How does a small helical protein grip an oily surface that is interrupted by charges? The target here, a hydrogenase maturation protease from Caldithrix, offers a site where phenylalanine, leucine and methionine lie among glutamates, lysines and exposed backbone. A binder has to cover the nonpolar groups without stranding the polar ones away from water or a partner.

Target sequence: MIKIIGLGNALRGDDCVGLHILEGLRKAEFKRPVDIIEAGSDAFLLLEHLLAPEPLIIVDCAELGKEPGTFIKLRISEENLPEAAAGISLHGFSFAETYQMARKMGSSPNCTVFGIQPKSIEFNSDLSFEVKRNIPLIIDAIVEEVNAYEPEKDSDH

Starting minibinder, 87 residues: NDDDDDDEARLRRLKRRLMELLRALMKDDLDVDDAMKIVAEFFETLAQIIKIMKKAGMFDKAAERVLKRYHKFGEGKLEKVIEEAAQ

The predicted pose of the binder on its target:
Amino acid sequence: MIKIIGLGNALRGDDCVGLHILEGLRKAEFKRPVDIIEAGSDAFLLLEHLLAPEPLIIVDCAELGKEPGTFIKLRISEENLPEAAAGISLHGFSFAETYQMARKMGSSPNCTVFGIQPKSIEFNSDLSFEVKRNIPLIIDAIVEEVNAYEPEKDSDH
Amino acid sequence: NDDDDDDEARLRRLKRRLMELLRALMKDDLDVDDAMKIVAEFFETLAQIIKIMKKAGMFDKAAERVLKRYHKFGEGKLEKVIEEAAQ
């Protein structure tokens, strides 16, 4: 079962975009069952899922140097983790740090990140118009990823 | 219920502490004395988490699997610390 994990801080503007996308995903139709998990800023919960064998889709804001509301899809590997870490928002324990912990604990996480370019992550600001208007497109892309998922061989030894 | 609320809050604090100890154990330049102290607290923290989760009925098969991964990591670190102390 694919797990969709939303990261973010509800009190910091566009940093909550992952949580808003999860709300839309709970209403979407998928061709296969999914588990939708709001991890927020909880690094222990994120690591728990990175240690599990199920495939993960991570949804978070990321500094991409692009127009607000644009997004990328990136399959995480050890080779691209430094660049992914630079783009993914920090929540006390960064996604990259938590991923590395999982690796050092013997996990090979099957993880894809949807990173959304914020306009502003100022404290106590609302979700920006530019980010908000693109949420439906991002939801469609995630639904397409889930529906097109083909189980790979579980051997990455 | 005061007991349930205390356990839930304590569990959150212990989980945060376990993550901090995990971060500390993964640093490259720990000396043996510091590593020994951190490993000891790591196992003590892990034991307290397990105790509370069992009391609260939260220790299912998924939780057991995850907590065994923490335990195995700590054992590997303890082994390395013992080997370095013998040098």
């Amino acid at each position: 079962m694919i797990k969709i994990i939303g990261l973010g801080n509800a009190l910091r503007g566009d940093d909550c975009v992952g949580l808003h996308i999860l709300e839309g995903l709970r209403k979407a139709e998928f061709k296969r069952p999914v588990d939708i998990i709001e991890a927020g800023s909880d690094a222990f919960l994120l690591l728990e899922h990175l240690l599990a064998p199920e495939p993960l889709i991570i949804v978070d804001c990321a500094e991409l140097g692009k127009e607000p509301g644009t997004f990328i899809k990136l399959r995480i590997s050890e080779e691209n983790l430094p660049e992914a870490a630079a783009g993914i928002s920090l929540h006390g324990f960064s996604f990259a740090e938590t991923y590395q912990m999982a690796r050092k604990m013997g996990s090979s996480p099957n993880c894809t990140v949807f990173g959304i370019q914020p306009k502003s992550i100022e404290f106590n600001s609302d979700l920006s118009f530019e980010v908000k208007r693109n949420i439906p497109l991002i939801i469609d892309a995630i639904v397409e990823e889930v529906n097109a998922y083909e189980p790979e061989k579980d051997s990455d030894h | 219920n005061d007991d349930d609320d205390d356990d839930e809050a304590r569990l959150r604090r212990l989980k945060r502490r376990l993550m901090e100890l995990l971060r500390a154990l993964m640093k490259d330049d720990l000396d043996v004395d510091d590593a020994m102290k951190i490993v000891a607290e790591f196992f003590e923290t892990l034991a307290q988490i397990i105790k509370i989760m069992k009391k609260a009925g939260m220790f299912d098969k998924a939780a057991e699997r995850v907590l065994k991964r923490y335990h195995k990591f700590g054992e590997g670190k303890l082994e390395k610390v013992i080997e370095e102390a013998a040098q």

All structures and outcomes here are computed predictions, and none has been confirmed by experiment. Each round makes one or more replacements in the baseline, the best binder so far. Target residues are always identified as such; the rest belong to the binder.

## Round 1: M26F

M26, in helix 1, rests against target M101 and K104. Could M26F weaken the interaction?

Yes, it is predicted to, and the baseline stays. The ring keeps both neighbours, but R69 loses its hydrogen bond to the backbone of target L51. A rigid ring may fit less easily here than flexible methionine.

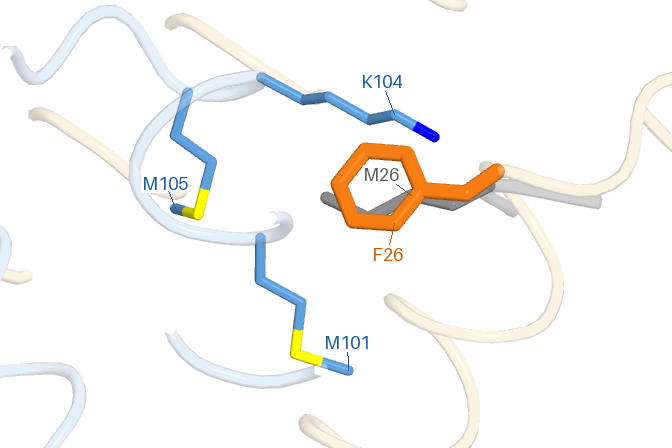
M26F, with the old side chain gray, the new one orange, and target M101, K104 and M105 blue. Each close-up shows one of several predicted models, with close polar atoms joined by dashes; a bond that most other predictions lack is treated as absent in the text.

## Round 2: R69N

R69, in helix 3, lies against target L51 and hydrogen-bonds to its backbone. Is R69N a good idea or a bad idea for binding?

A bad idea: predicted binding drops, so arginine stays. Asparagine only grazes target L51 and M105, although M26 gains contact with the latter. The shorter side chain probably cannot reach the backbone.

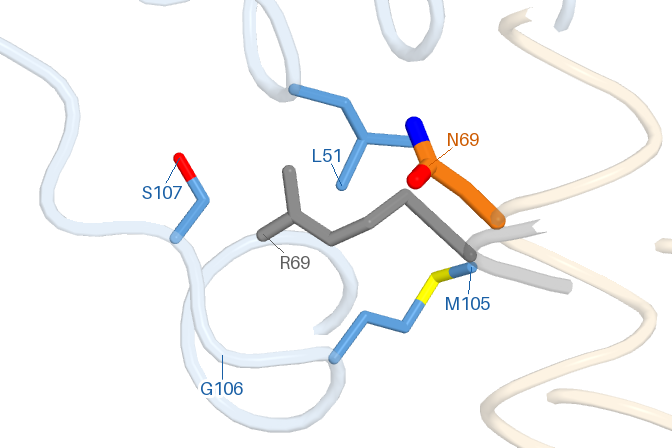
R69N beside target L51, M105, G106 and S107.

## Round 3: R65I/Y70W

In helix 3, R65 has no lasting target contact, while Y70 covers target F44, L47 and M105. Is R65I/Y70W beneficial, detrimental or neutral?

Detrimental in the prediction, and the pair is dropped. Tryptophan meets the same partners as tyrosine, and isoleucine finds none. The contacts do not explain the loss or show which replacement causes it.

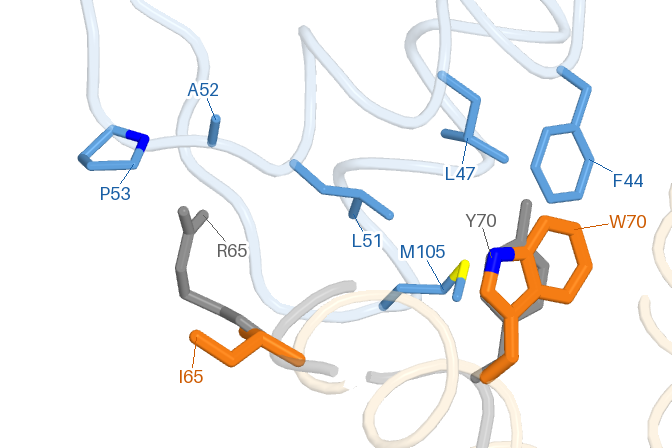
R65I/Y70W with target F44, L47, L51, P53 and M105.

## Round 4: K15M/F73L

K15 in helix 1 leans on target F44, and F73 in helix 3 on target M105. Could K15M/F73L weaken the interaction?

Yes, predicted binding falls sharply, and neither is kept. The binder sits differently, with M15 on target L47, L51 and M105, and L73 on target F44. The altered nonpolar pattern may favor a poorer arrangement.

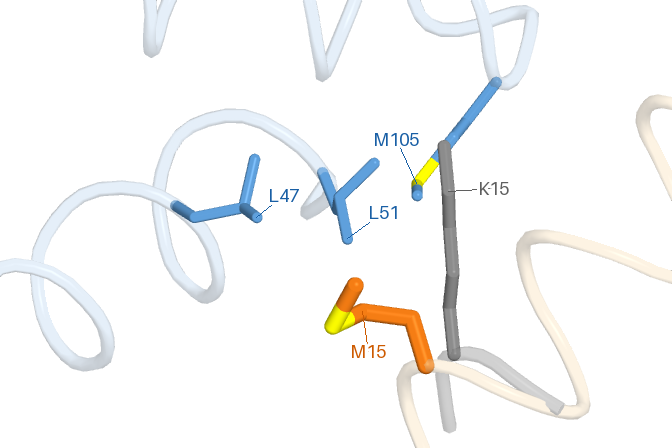
K15M near target L47, L51 and M105, with the old binder laid onto the new pose.

## Round 5: R65V

R65 makes no consistent contact with the target. Is R65V a good idea or a bad one?

A bad one, as computed binding declines, and the baseline stands. Valine makes no steady contact either, so the contacts offer no explanation. Arginine may support the helix better, or attract target glutamates from a distance.

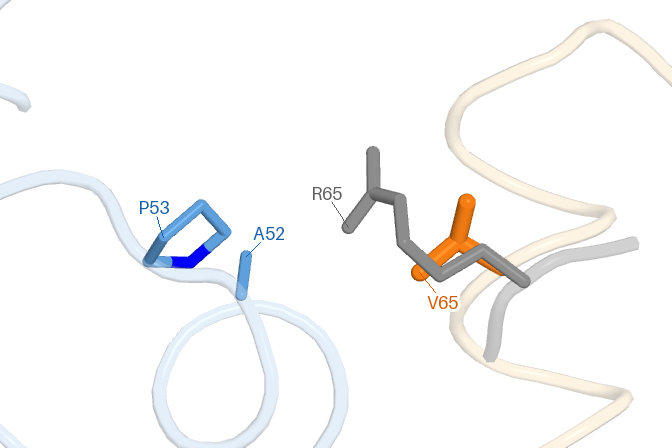
R65V near target A52 and P53.

## Round 6: K15Y

K15 lies against the ring of target F44. Which describes K15Y: beneficial, detrimental or neutral?

Detrimental, by a large predicted margin, so lysine remains. The binder shifts as tyrosine reaches target L47, E48, L51 and M105 and hydrogen-bonds to the target's E48 backbone. R23 and R69 both lose their bonds to target backbone, suggesting that the new contacts cost the binder its original alignment.

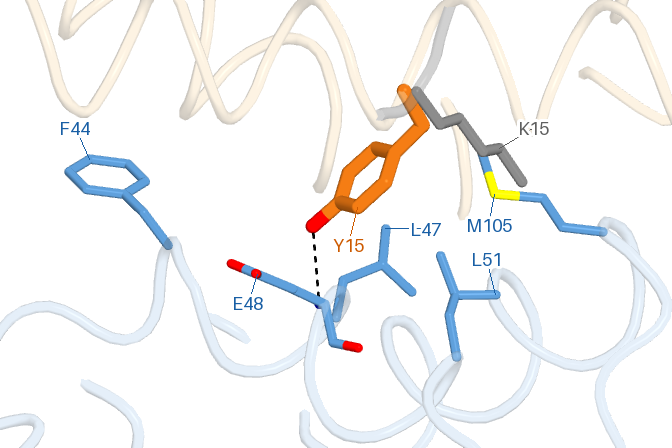
K15Y with target F44, L47, E48, L51 and M105, the old binder overlaid on the new pose.

## Round 7: L22S/F73M

L22 in helix 1 touches target M101 and M105, and F73 shares the latter. Could L22S/F73M weaken the interaction?

Yes, it is expected to weaken it greatly, and the pair is discarded. No reliable bound arrangement emerges. A small polar serine plausibly suits the target methionines poorly, but its effect cannot be separated from that of F73M.

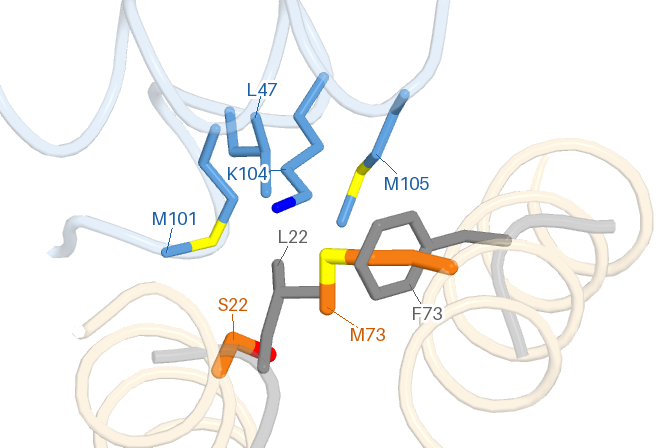
L22S/F73M with target L47, M101, K104 and M105.

## Round 8: Y70Q

Y70 spans target F44, L47 and M105. Good idea or bad idea to make Y70Q?

Bad idea; modelled binding drops, and the baseline holds. Glutamine retains only target M105. V66 picks up target L51 and F73 target K104, but R69 loses its backbone hydrogen bond. A polar amide is probably a poor cover for this oily patch.

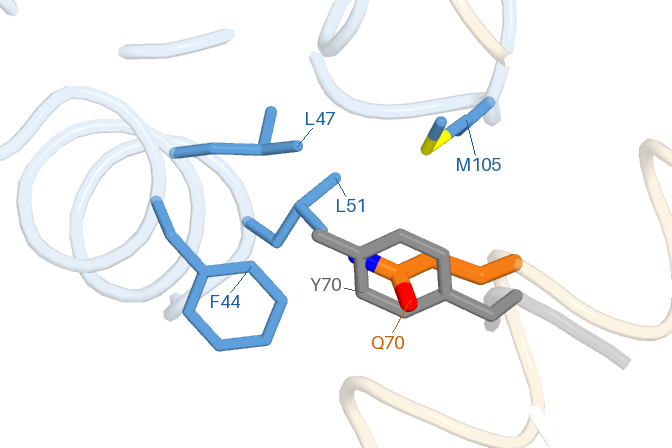
Y70Q facing target F44, L47, L51 and M105.

## Round 9: R23L/F73E

R23 in helix 1 hydrogen-bonds to the backbone of target G92, rests on target F93 and forms a salt bridge with target E97. F73 touches target M105. Is R23L/F73E beneficial, detrimental or neutral?

Strongly detrimental in the prediction, so both are dropped. The binder can no longer be placed with confidence. Leucine cannot make arginine's polar bonds, and glutamate brings charge to a nonpolar contact; either could be responsible.

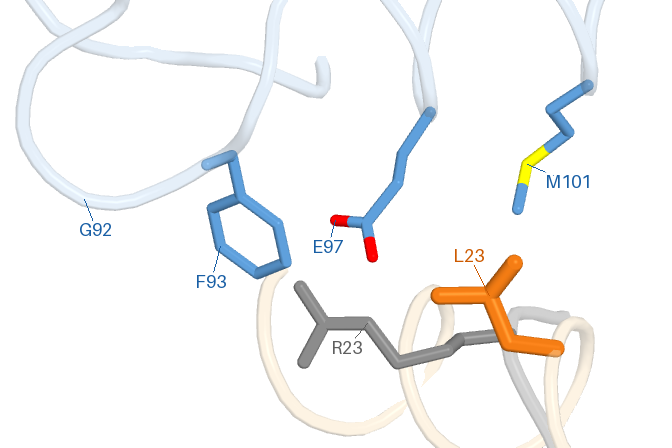
R23L with target G92, F93, E97 and M101.

## Round 10: R23Y/M26Y

R23 engages target G92, F93 and E97, while M26, one turn along, meets target M101 and K104. Could R23Y/M26Y weaken the interaction?

Yes, the predicted loss is large, and the baseline is unchanged. Where the binder sits becomes uncertain. Both pairs that remove R23 fare this way, which hints that its bonds matter, though neither tests it alone.

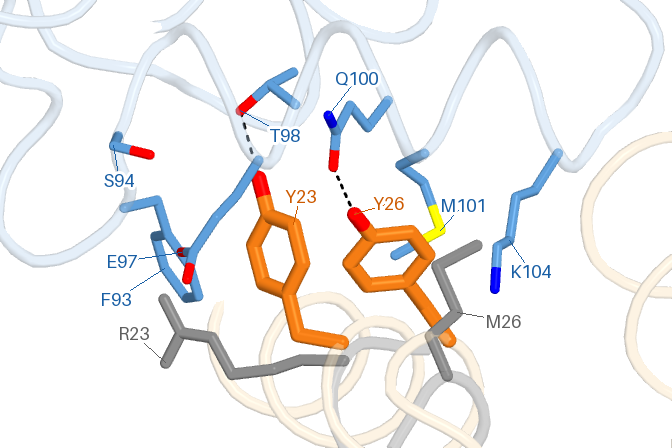
R23Y/M26Y with target F93, E97, M101 and K104.

## Round 11: R69W

R69 holds target L51 through packing and a backbone hydrogen bond. Is R69W a good or a bad idea?

A bad idea: computed binding drops steeply, and it is rejected. Tryptophan spreads over target F44, L47, L51 and M105 without that bond. Y70 loses target F44, and R23 takes over from L22 on target M101. The bulky ring seems to compete for surface already covered.

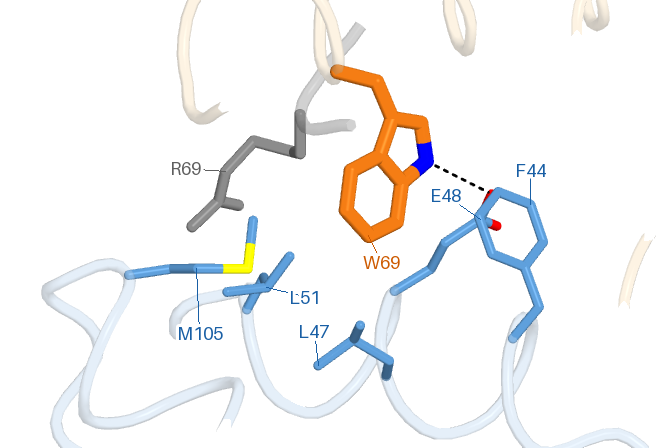
R69W among target F44, L47, E48, L51 and M105, with the old binder laid onto the new pose.

## Round 12: M19Y

M19 in helix 1 nestles among target A43, F44, L47, F93 and M101. Would M19Y be beneficial, detrimental or neutral?

Detrimental, as modelled, so methionine stays. Tyrosine hydrogen-bonds to target T98, and gains elsewhere include a salt bridge from K15 to target E48. However, positions 19 and 23 both lose target F93, and R23 loses its bond to target G92. The new contacts apparently do not repay the disturbed fit.

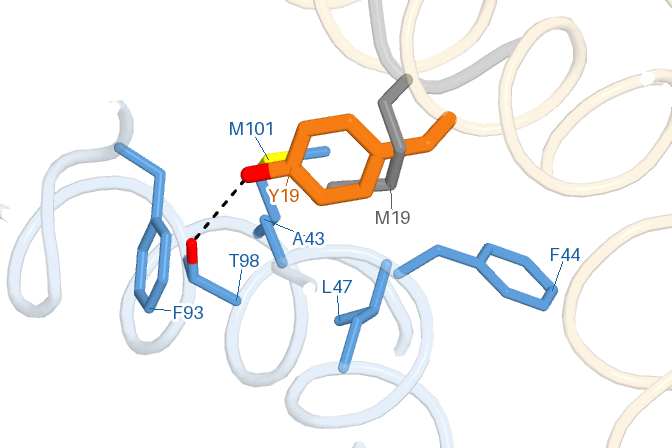
M19Y among target A43, F44, L47, F93, T98 and M101.

## Round 13: R65H

R65 has no regular partner on the target. Could R65H weaken the interaction?

Yes, it is predicted to, and arginine is retained. Histidine does add a hydrogen bond to the backbone of target L51, so contacts alone do not explain the decline. Like valine and isoleucine, it may cost positive charge or helix stability.

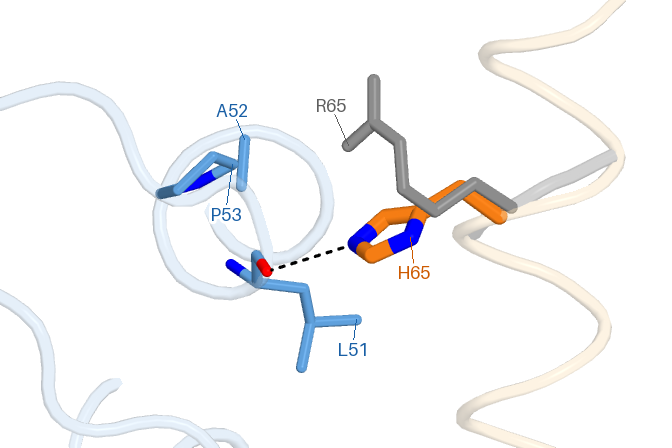
R65H beside target L51, A52 and P53.

## Round 14: L22A

L22 presses against target M101 and M105. Is L22A a good idea or a bad idea?

A bad idea, with lower predicted affinity, and it is set aside. Alanine hardly reaches either methionine. It suits helices well, so lost nonpolar packing is the likely cause.

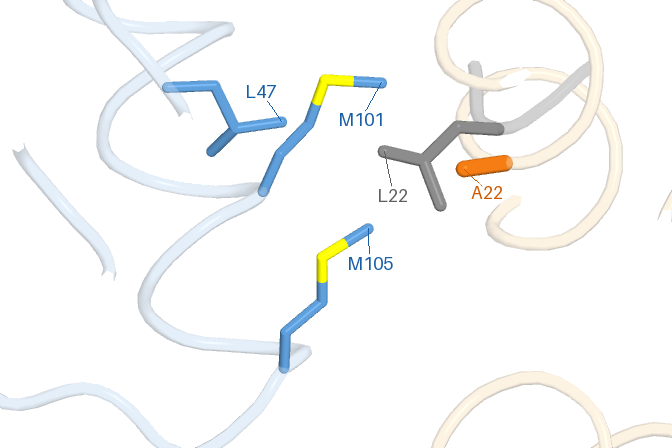
L22A opposite target L47, M101 and M105.

## Round 15: M19G

M19 fills the space bounded by target A43, F44, L47, F93 and M101. Is M19G beneficial, detrimental or neutral?

Severely detrimental in the prediction, and the baseline stays. No dependable placement is found. Glycine removes the whole side chain and may also loosen the helix. Together with M19Y, this suggests a space that needs filling with something adaptable.

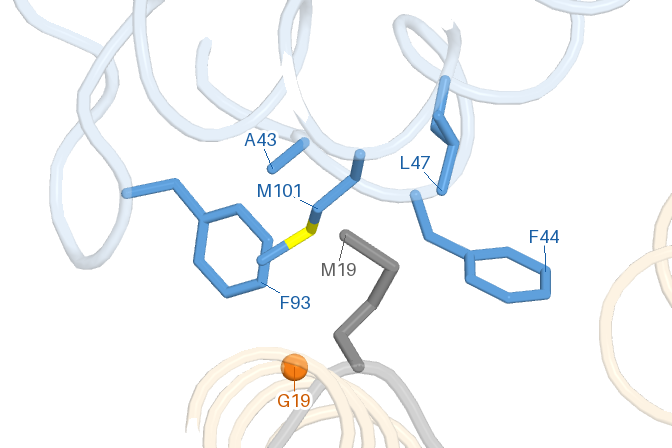
M19G with target A43, F44, L47, F93 and M101.

## Round 16: V66A/Y70M

V66 in helix 3 touches target E48, and Y70, a turn away, covers target F44, L47 and M105. Could V66A/Y70M weaken the interaction?

Unlikely; it is predicted to strengthen it, and the pair enters the baseline. Both positions keep their partners and add target L51. L18 now reaches target F44 and R69 target S107, although D60 comes near the like charge of target E48. Slimmer nonpolar side chains may let the helix settle closer, but neither replacement can be credited alone.

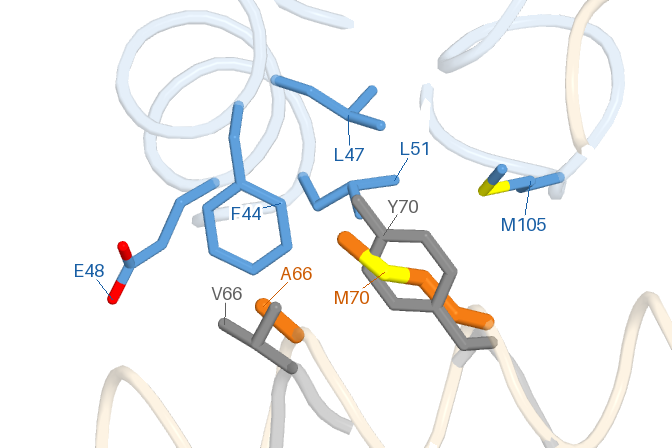
V66A/Y70M against target F44, L47, E48, L51 and M105.

## Round 17: A62V

A62 in helix 3 only brushes target E48. Is A62V a good idea or a bad idea?

A good idea: predicted affinity rises, and valine joins the baseline. It lies against target E48 and H49, R65 gains contact with target P53, and D60 is no longer close to target E48. The extra methyl groups probably fill a gap at the rim, and reduced repulsion may help too.

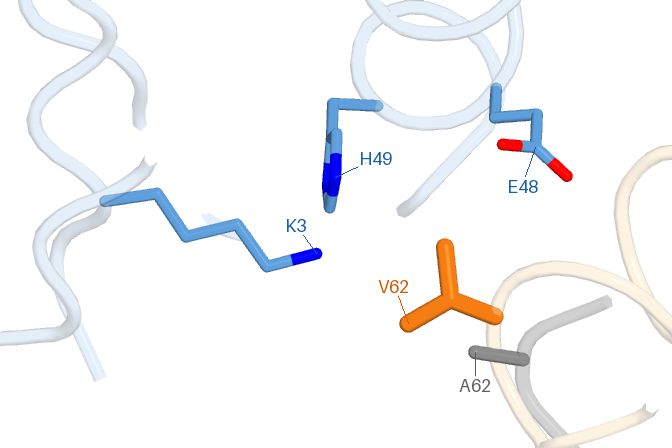
A62V near target K3, E48 and H49.

## Round 18: L18F

L18 in helix 1 contacts target F44 in the baseline. Is L18F beneficial, detrimental or neutral?

Neutral: computed binding is about the same, so leucine stays. Phenylalanine also meets target F44, as I49 and L67 now do, and K15 forms a salt bridge with target D42. V62 loses target E48, so gains and losses may cancel.

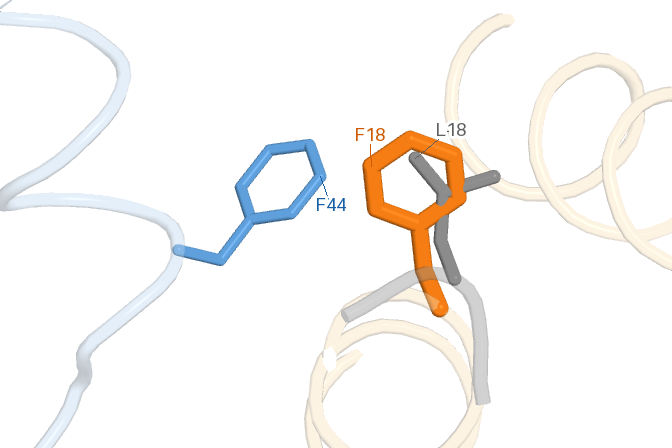
L18F beside target F44.

## The resulting design

The best design carries A62V/V66A/Y70M and is predicted to bind far better than the start, with a confidently modelled interface.

Its sequence: NDDDDDDEARLRRLKRRLMELLRALMKDDLDVDDAMKIVAEFFETLAQIIKIMKKAGMFDKVAERALKRMHKFGEGKLEKVIEEAAQ

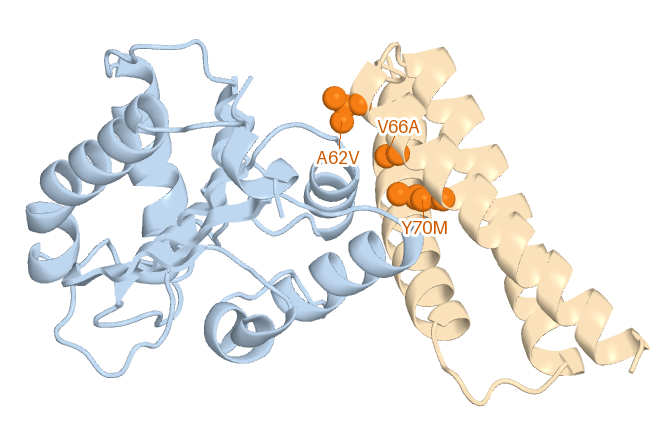
The whole final complex, with the target pale blue, the binder pale orange and side chains that differ from the start as orange spheres.

## What this target wants

The predictions favor a nonpolar core of well-matched size. On helix 1, flexible M19 fits among target A43, F44, L47, F93 and M101, while L22 and M26 cover the area around target M101, K104 and M105. K15 and L18 meet target F44, and position 18 accepts phenylalanine without gain. On helix 3, they favor valine at 62 and small alanine at 66 paired with methionine at 70. F73 remains on target M105, though it is never varied alone.

At the edges, they favor long, positively charged side chains. R69 reaches the backbone of target L51, and R23 bonds to target G92 and E97, although the evidence for R23 comes only from paired replacements. Arginine is also preferred at 65, for less obvious reasons.

The predictions argue against the aromatic replacements tried at 15, 19, 26 and 69, against trimming 19, 22 or 69, and against a polar amide at 70. They favor closer packing that preserves the existing hydrogen bonds to target backbone over new contacts that displace them.